# An antibody Fv against the helix-turn-helix domain of NimR

The starting design was an antibody Fv modelled against the AraC/XylS-type helix-turn-helix domain of NimR, a transcriptional regulator from Escherichia coli. All structures and outcomes described here were computed, and none was measured.

Target sequence: PKIRTMVEMMAKGPVEWGALGQWAGFFAMSERNLARLIVKETGLSFRQWRQQLQLIMALQGLVKGDTVQKVAHTLGYDSTTAFITMFKKGLGQTPGRYIAR

Starting design: VH: DVQLQESGPSLVKPSQTLSLTCSVTGDFDTDDGWSWIRKFPGNRLEYMGYVHDDGSTRYNPSLKSRISITRDTSKNQYYLDLNSVTTEDTATYYCANGDGDYWGQGTLVTVSA VL: DIVLTQSPATLSVTPGNSVSLSCRASQSISLGLHWYQQKSHESPRLLIKYADIRQSGIPSRFRGRGRGTRFRLSINSVETEDFGMYFCQQVFNNHYTFGGGTKLEIK

The two are predicted to dock like this:
Amino acid sequence: PKIRTMVEMMAKGPVEWGALGQWAGFFAMSERNLARLIVKETGLSFRQWRQQLQLIMALQGLVKGDTVQKVAHTLGYDSTTAFITMFKKGLGQTPGRYIAR
Amino acid sequence: DVQLQESGPSLVKPSQTLSLTCSVTGDFDTDDGWSWIRKFPGNRLEYMGYVHDDGSTRYNPSLKSRISITRDTSKNQYYLDLNSVTTEDTATYYCANGDGDYWGQGTLVTVSA
Amino acid sequence: DIVLTQSPATLSVTPGNSVSLSCRASQSISLGLHWYQQKSHESPRLLIKYADIRQSGIPSRFRGRGRGTRFRLSINSVETEDFGMYFCQQVFNNHYTFGGGTKLEIK
Repeated sequence: PKIRTMVEMMAKGPVEWGALGQWAGFFAMSERNLARLIVKETGLSFRQWRQQLQLIMALQGLVKGDTVQKVAHTLGYDSTTAFITMFKKGLGQTPGRYIAR
Repeated sequence: DVQLQESGPSLVKPSQTLSLTCSVTGDFDTDDGWSWIRKFPGNRLEYMGYVHDDGSTRYNPSLKSRISITRDTSKNQYYLDLNSVTTEDTATYYCANGDGDYWGQGTLVTVSA
Repeated sequence: DIVLTQSPATLSVTPGNSVSLSCRASQSISLGLHWYQQKSHESPRLLIKYADIRQSGIPSRFRGRGRGTRFRLSINSVETEDFGMYFCQQVFNNHYTFGGGTKLEIK
């Protein structure tokens, strides 16, 4: 349930992509216990899990027709370039080239 | 599911320590923290603090010089100690899980000379 | 401290009508706001977590909304069992705080 809640809150805007400590505070947990819960339920570290979720949500936004700039902003990137770098590292292509296919 | 029960004295004299116990039974998530909340006359609620199963605590800053929340994991019991009480500490005291899904029934504690 | 201001303090309503309760935070708390109901002689009951996530067993007539500093709890077609106190709670920072409450009473 906590993982689903994180996904639901992250989907509502960039402010919700905070560090593990903020999420631990929301749930009245220590960072260590929340990190352990994430690994237990997903098999991924928080950073890995968040990156996978960001890639999924980026794809959803791009398929829906959102601009690369809007998608980067929604995911909490201050720089479109930083977002493009993350996207290319995760999926092998830039966002523009990916949706052109 | 989860049941919480507060126990302890209903009357405490000023300057003494108020000590309460929360007993937890049922099918609860071991990743939960356990909180104490009090309700003053006039329906004002105050979050007092919590303890997590790893022993870490978080206390209301206004109480941190007087409050201690501890646990006995072998008994699934959680304890509130509030030192140096005054009549202003008269309230109904609740224990709850960290998410606020489960609350005890509450226990009224009166601080009176 | 993050101060939560609830308004109105008392709200009188005839069963069947709809109401909206307000909670305003002294600074942004993002989505970190919960709503509780407390009836006479009962413990608080969690209705809504994180601004708009209705909890299991809570009727669909209860709906939360808001982000940042302004939050509302709506109750469509108030039923007699809905009368009582309503509290908001922020869970954004290390020092959780409650609003002063709104009393929902029969008109």

HC and LC mark the binder's heavy and light chains, each numbered sequentially rather than by an antibody scheme.

The LC lay across a helical surface. LC Y50 rested on target T5, M9, F26 and F27, flanked by LC L31 and F92, while LC D52 and R67 formed salt bridges with target K12 and E16, respectively. HC Y50 and LC Y96 met at target A28, in a loop. HC H52 hydrogen-bonded to target N33, and HC D31 and D99 paired with target R36 and K2, respectively.

## Step 1. HC D53->E + LC F92->A

The variant carrying HC D53->E + LC F92->A ranked far below the starting design, which remained the working design. HC D53 had no steady partner, whereas LC F92 had lain against target Q22 and F26. Losing that ring was a plausible cause, but the variant could not be placed reliably and the substitutions were not tested separately.

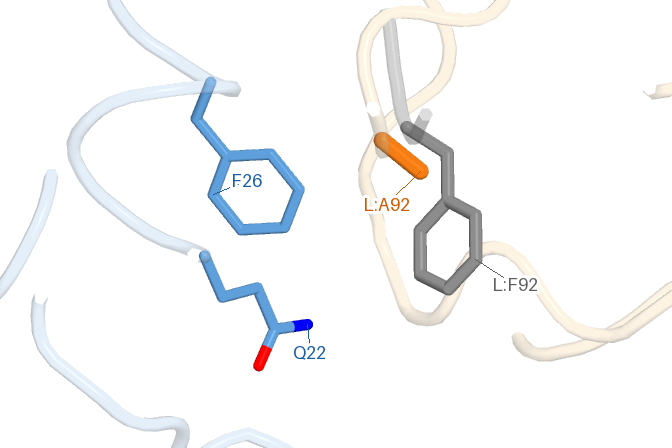
LC F92->A beside target Q22 and F26, with the old side chain gray, the new one orange and target residues blue. In every panel, a dashed line is a polar contact in that particular model; only those that persist from model to model count as bonds in the text.

## Step 2. LC G32->D

Computed binding fell sharply with LC G32->D. The glycine, in CDR-L1, had only grazed target F26. No dependable pose emerged, but a carboxylate beside that aromatic ring probably lacked room or access to water.

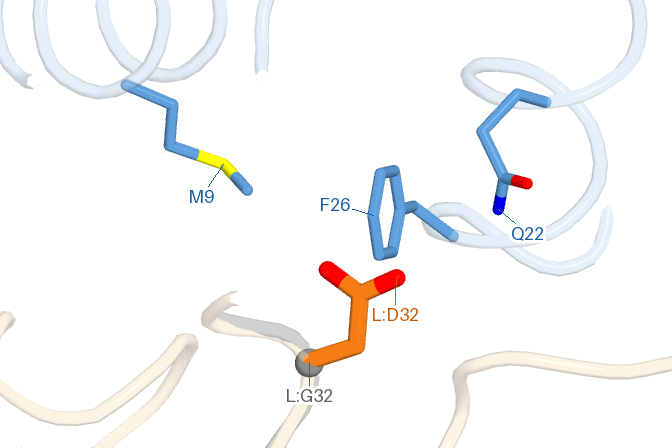
LC G32->D laid onto the earlier pose, with target M9, Q22 and F26.

## Step 3. HC D54->G + LC D52->N

With HC D54->G + LC D52->N, the Fv was predicted to bind much more weakly, and its placement became uncertain. HC D54 had brushed target S30 and N33, and LC D52 had paired with target K12. Neutral asparagine cannot form that salt bridge, and glycine may have loosened CDR-H2, so either could have contributed.

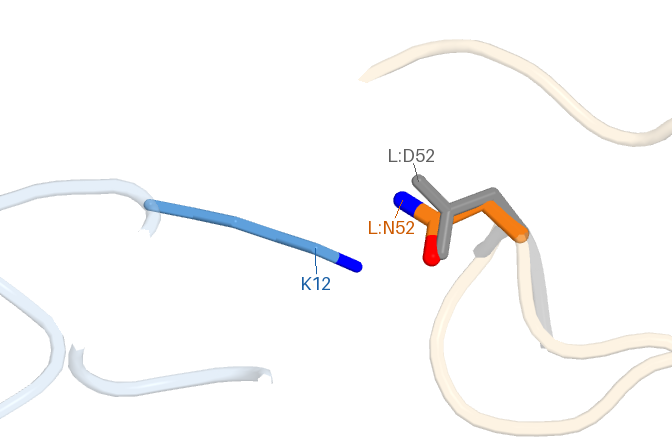
LC D52->N superimposed on the earlier pose, next to target K12.

## Step 4. LC Y96->W

LC Y96->W was far inferior by the score. The tyrosine had touched target A28 and hydrogen-bonded to the backbone of target G25 and A28. Tryptophan is bulkier and lacks the hydroxyl, so it probably fitted this site poorly, although no trustworthy model showed how.

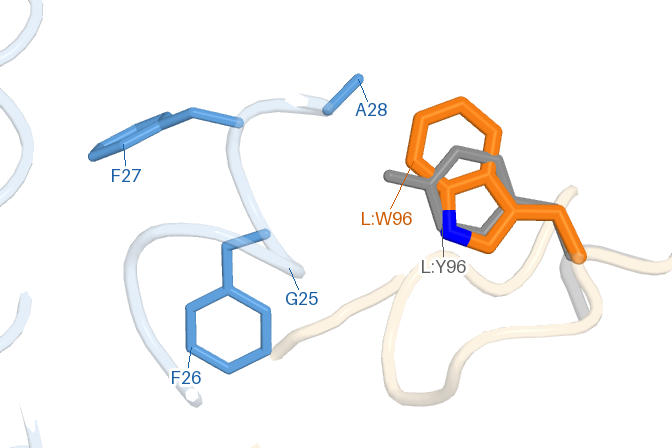
LC Y96->W with target G25, F26, F27 and A28.

## Step 5. LC Y50->W + LC D52->F

The CDR-L2 pair LC Y50->W + LC D52->F was expected to hurt badly and gave no convincing pose. It enlarged a well-packed tyrosine that had hydrogen-bonded to the backbone of target F26, and it removed the acid facing target K12. The extra aromatic surface apparently did not compensate.

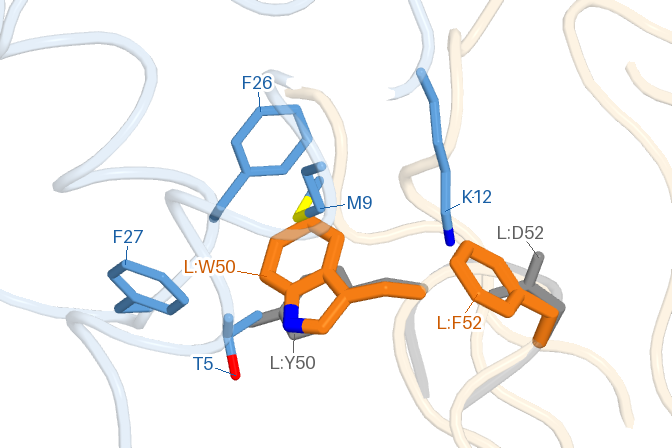
LC Y50->W + LC D52->F laid onto the earlier pose, with target T5, M9, K12, F26 and F27.

## Step 6. HC D99->S

HC D99->S ranked higher and became the working design. The aspartate, in CDR-H3, had formed a salt bridge with target K2, whereas serine made no lasting contact. The contacts did not explain the gain.

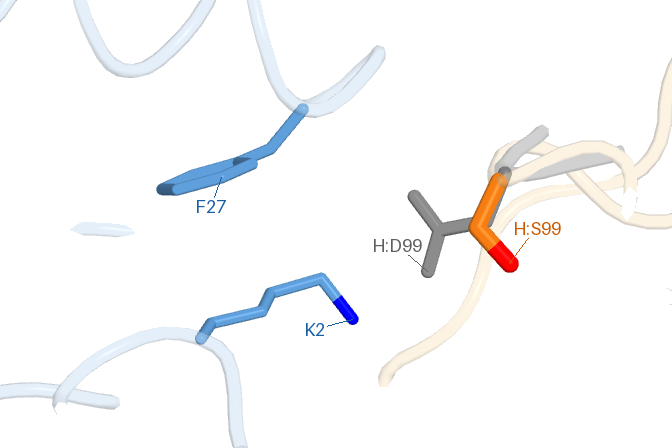
HC D99->S near target K2 and F27.

## Step 7. LC G32->E + LC I53->G

Computed binding dropped steeply after LC G32->E + LC I53->G, leaving the pose unresolved. As in step 2, an acid replaced the glycine near target F26, suggesting the same difficulty. LC I53 had made only glancing contact with target T5, E8 and K12, but its removal may also have mattered.

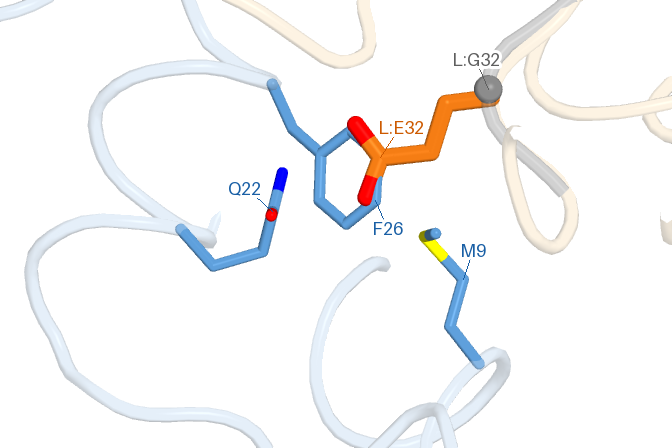
LC G32->E overlaid on the earlier pose, with target M9, Q22 and F26.

## Step 8. LC S30->R + LC Y50->S

LC S30->R + LC Y50->S ranked much lower and could not be positioned with confidence. LC S30 had hydrogen-bonded to target E16, an arrangement that the longer arginine might have disturbed. Serine was also presumably too small to cover the largely hydrophobic patch beneath LC Y50.

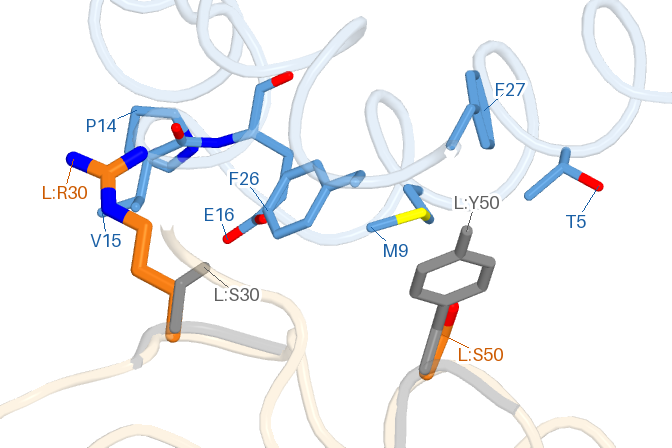
LC S30->R + LC Y50->S laid onto the earlier pose, with target T5, M9, E16, F26 and F27 among the residues drawn.

## Step 9. HC G98->M

Much weaker binding was predicted for HC G98->M. This CDR-H3 glycine had just reached target A28. Methionine may have crowded the interface or altered the loop's shape, but no reliable pose distinguished these possibilities.

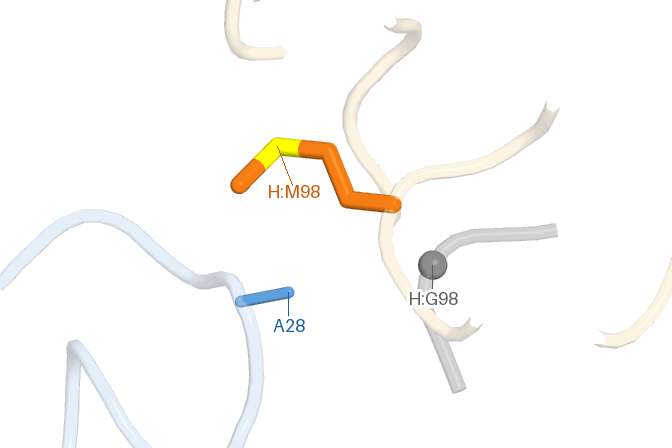
HC G98->M beside target A28.

## Step 10. LC S30->N + LC L31->I

LC S30->N + LC L31->I was inferior by the score. The new residues settled against target M9, giving up the serine's hydrogen bond to target E16 and the leucine's packing with target K12 and E16. LC R67 lost its salt bridge, and LC Y50 parted from target M9. New contacts with target G25, M29 and S30 apparently did not offset these losses.

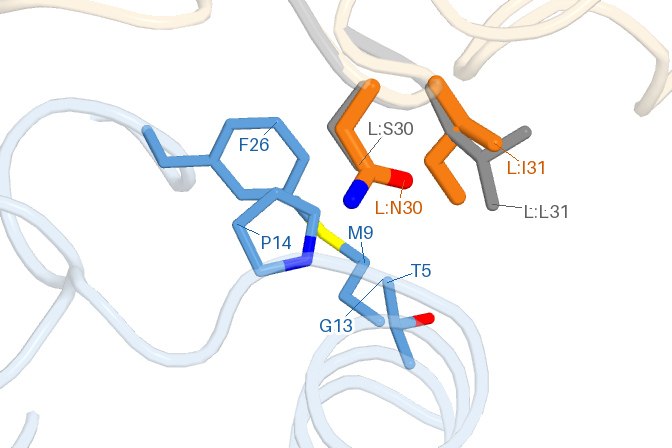
LC S30->N + LC L31->I with target T5, M9, G13, P14 and F26, the old binder laid onto the new pose.

## Step 11. HC S99->E + LC I53->M

HC S99->E + LC I53->M was predicted to bind more tightly, and both substitutions entered the working design. Glutamate restored the salt bridge to target K2 and also lay against target F27. The flexible methionine fitted along target T5, E8 and M9, where the branched isoleucine had only skimmed the helix, and HC S56 gained a hydrogen bond to target N33. Longer reach plausibly helped at either position, but the credit could not be divided.

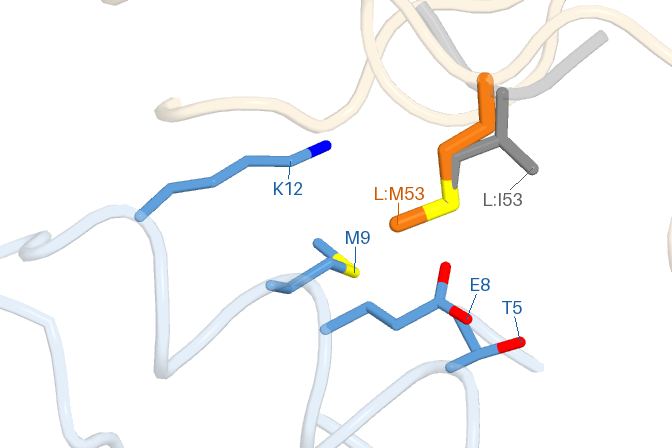
LC I53->M with target T5, E8, M9 and K12.

## Step 12. LC L31->R + LC Y50->M

With LC L31->R + LC Y50->M, computed binding went far down. Leucine had contacted target M9 and K12, but arginine left M9 and brought a positive charge close to the lysine. Methionine kept the tyrosine's packing with target M9 and F26 while losing target T5, F27 and the backbone hydrogen bond. LC R67 also let go of the target K12 backbone. Repulsion and reduced coverage were both likely costs.

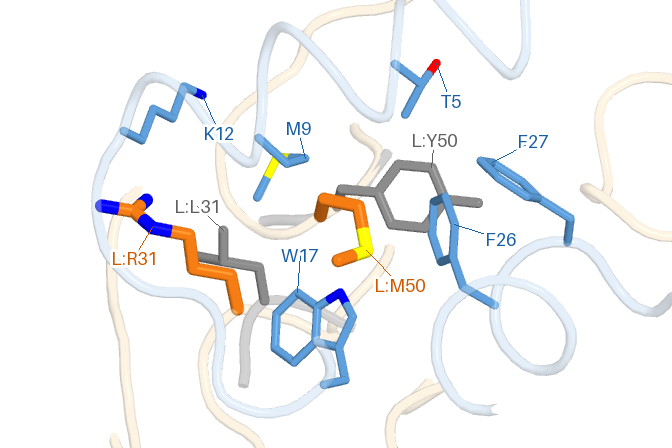
LC L31->R + LC Y50->M among target T5, M9, K12, W17, F26 and F27.

## Step 13. LC Y96->R

LC Y96->R ranked about level with the working design and was not retained. Arginine preserved the hydrogen bonds to the backbone of target G25 and F26 and still touched target A28, though without bonding to it. Its flexible chain and hydrogen-bond donors seemed to suit this backbone better than the rigid tryptophan of step 4.

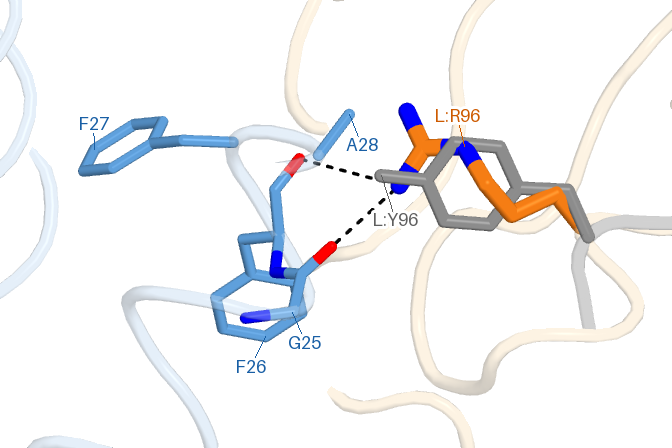
LC Y96->R alongside target G25, F26, F27 and A28.

## Step 14. HC D31->G + HC G33->A

Computed binding was essentially unchanged by HC D31->G + HC G33->A, and neither was kept. HC D31 had by now come to rest against target L37 and pair with target K40, which glycine could not do. Alanine added packing on target A28, HC H52 shifted its packing from target N33 to S30, and HC Y50 lost target M29. Gains and losses may have cancelled.

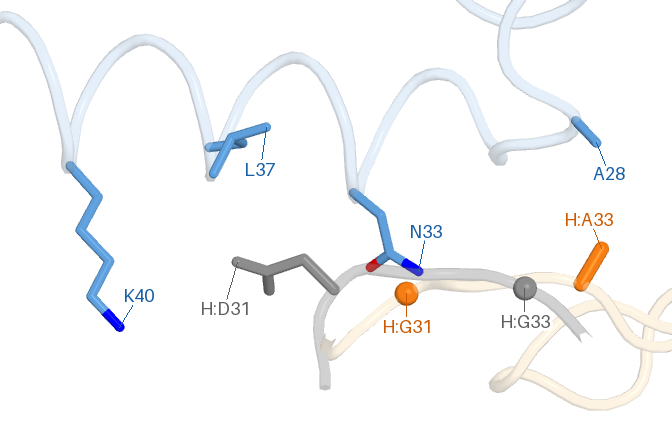
HC D31->G + HC G33->A with target A28, N33, L37 and K40.

## Step 15. HC D32->N + LC Y96->R

HC D32->N + LC Y96->R was expected neither to help nor to hurt, so the working design stood. Asparagine turned a marginal contact with target K2 into a hydrogen bond, and HC H52 bonded to the backbone of target S30. In an apparently even trade, arginine held only the target G25 backbone, HC D31 lost target L37 and K40, and HC Y50 lost its bond to target M29.

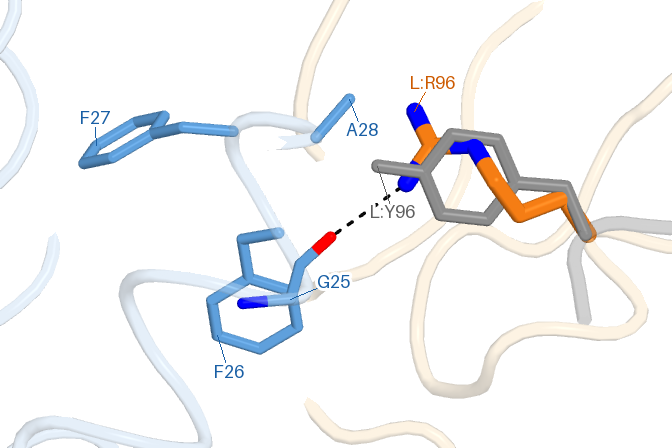
LC Y96->R facing target G25, F26, F27 and A28.

## Step 16. HC D54->G + HC E99->D

By the score, HC D54->G + HC E99->D was far inferior. Glycine gave up a salt bridge with target R32 and a hydrogen bond to target N33. The shorter aspartate still paired with target K2 but no longer reached target F27, and HC D31 and S56 lost contacts as well. HC D54->G had also appeared in step 3, but neither variant isolated its effect.

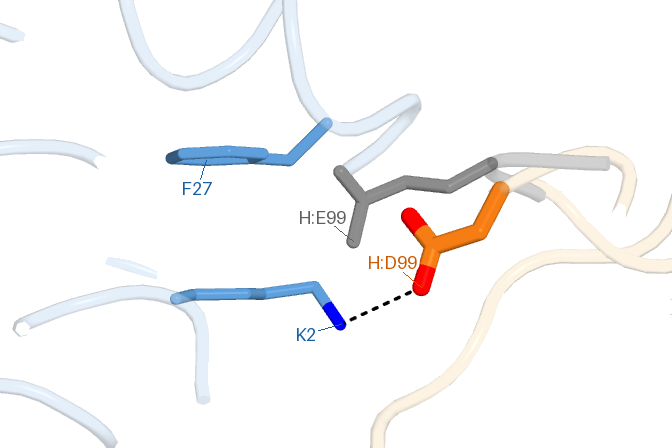
HC E99->D with target K2 and F27.

## Step 17. HC H52->L + LC Y96->R

Computed binding went up with HC H52->L + LC Y96->R, which became the working design. Histidine had engaged target N33, whereas leucine lay along target A28, M29 and S30, and HC G33 gained a backbone-to-backbone hydrogen bond with target A28. Arginine bonded to the backbone of target G25 and F26, while HC D31 and Y50 lost the same contacts as in step 15. Because LC Y96->R alone had been neutral, the gain probably depended on leucine's fit to the loop, possibly in concert with the arginine.

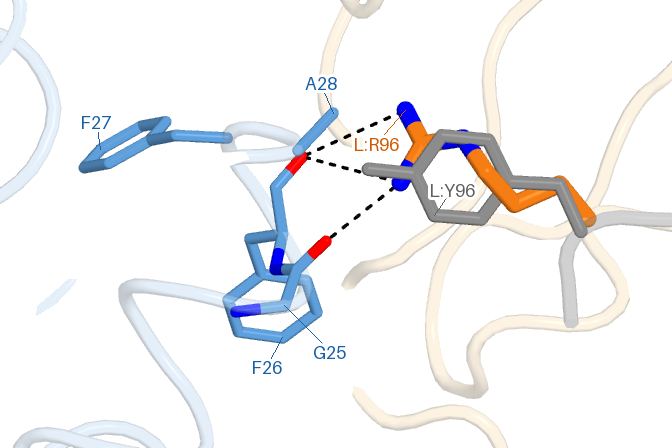
LC Y96->R next to target G25, F26, F27 and A28.

## Step 18. LC G32->S + LC F92->Y

LC G32->S + LC F92->Y ranked lower and was set aside. Serine, like glycine, only brushed target F26. Tyrosine lost the phenylalanine's packing with target Q22 and F26, along with the hydrogen bond from its backbone to Q22. HC D32 exchanged its salt bridge to target K2 for contacts with target M29 and S30. Either added hydroxyl could have unsettled the fit.

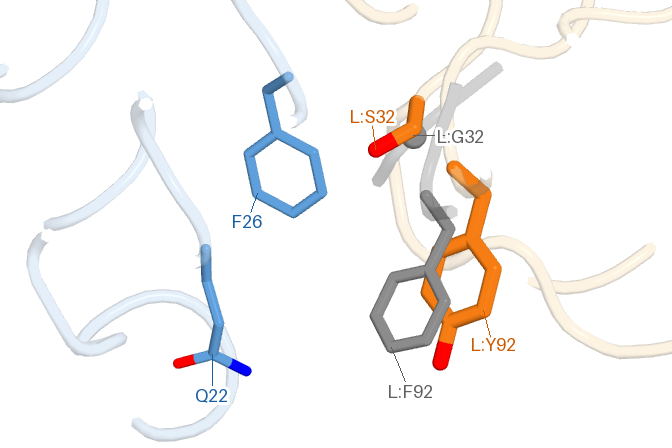
LC G32->S + LC F92->Y beside target Q22 and F26.

## The final design

The best design came from step 17 and carried HC H52->L + HC D99->E + LC I53->M + LC Y96->R. It ranked far above the start, and its interface was predicted with moderate confidence.

Final design: VH: DVQLQESGPSLVKPSQTLSLTCSVTGDFDTDDGWSWIRKFPGNRLEYMGYVLDDGSTRYNPSLKSRISITRDTSKNQYYLDLNSVTTEDTATYYCANGEGDYWGQGTLVTVSA VL: DIVLTQSPATLSVTPGNSVSLSCRASQSISLGLHWYQQKSHESPRLLIKYADMRQSGIPSRFRGRGRGTRFRLSINSVETEDFGMYFCQQVFNNHRTFGGGTKLEIK

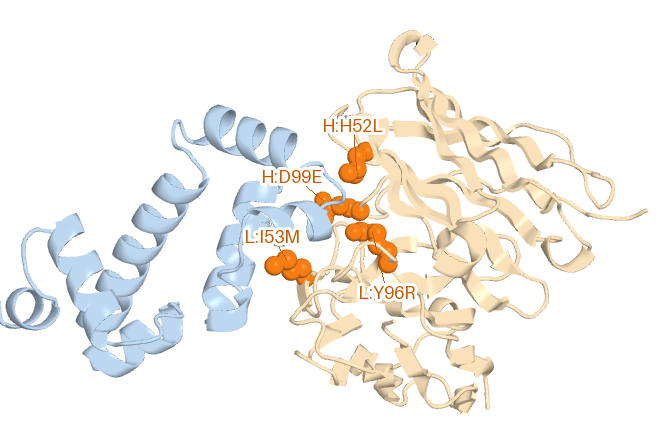
The whole final complex, with the target pale blue, the binder pale orange and side chains that differ from the start as orange spheres.

## What this target asks of a binder

The predictions favored close hydrophobic coverage of target T5, M9, F26 and F27, shared among LC Y50, L31, M53 and F92. Complementary polar groups surrounded this patch: LC D52 for target K12, LC S30 and R67 for target E16, and HC D32 and E99 for target K2. At HC 99, charge alone seemed insufficient, since serine outranked aspartate, while the retained glutamate also reached target F27. Around target G25 to S30, the models favored leucine at HC 52 and a hydrogen-bond donor able to reach the backbone, tyrosine or arginine, at LC 96.

The clearest things to avoid, each tested alone, were aspartate at LC 32, methionine at HC 98 and tryptophan at LC 96. The glycines at LC 32 and HC 98 seemed worth keeping despite their slight contact with the target. On the weaker evidence of paired substitutions, the predictions also favored preserving LC Y50 and F92, retaining the acids at LC 52 and HC 54, and keeping added positive charge away from the side chain of target K12.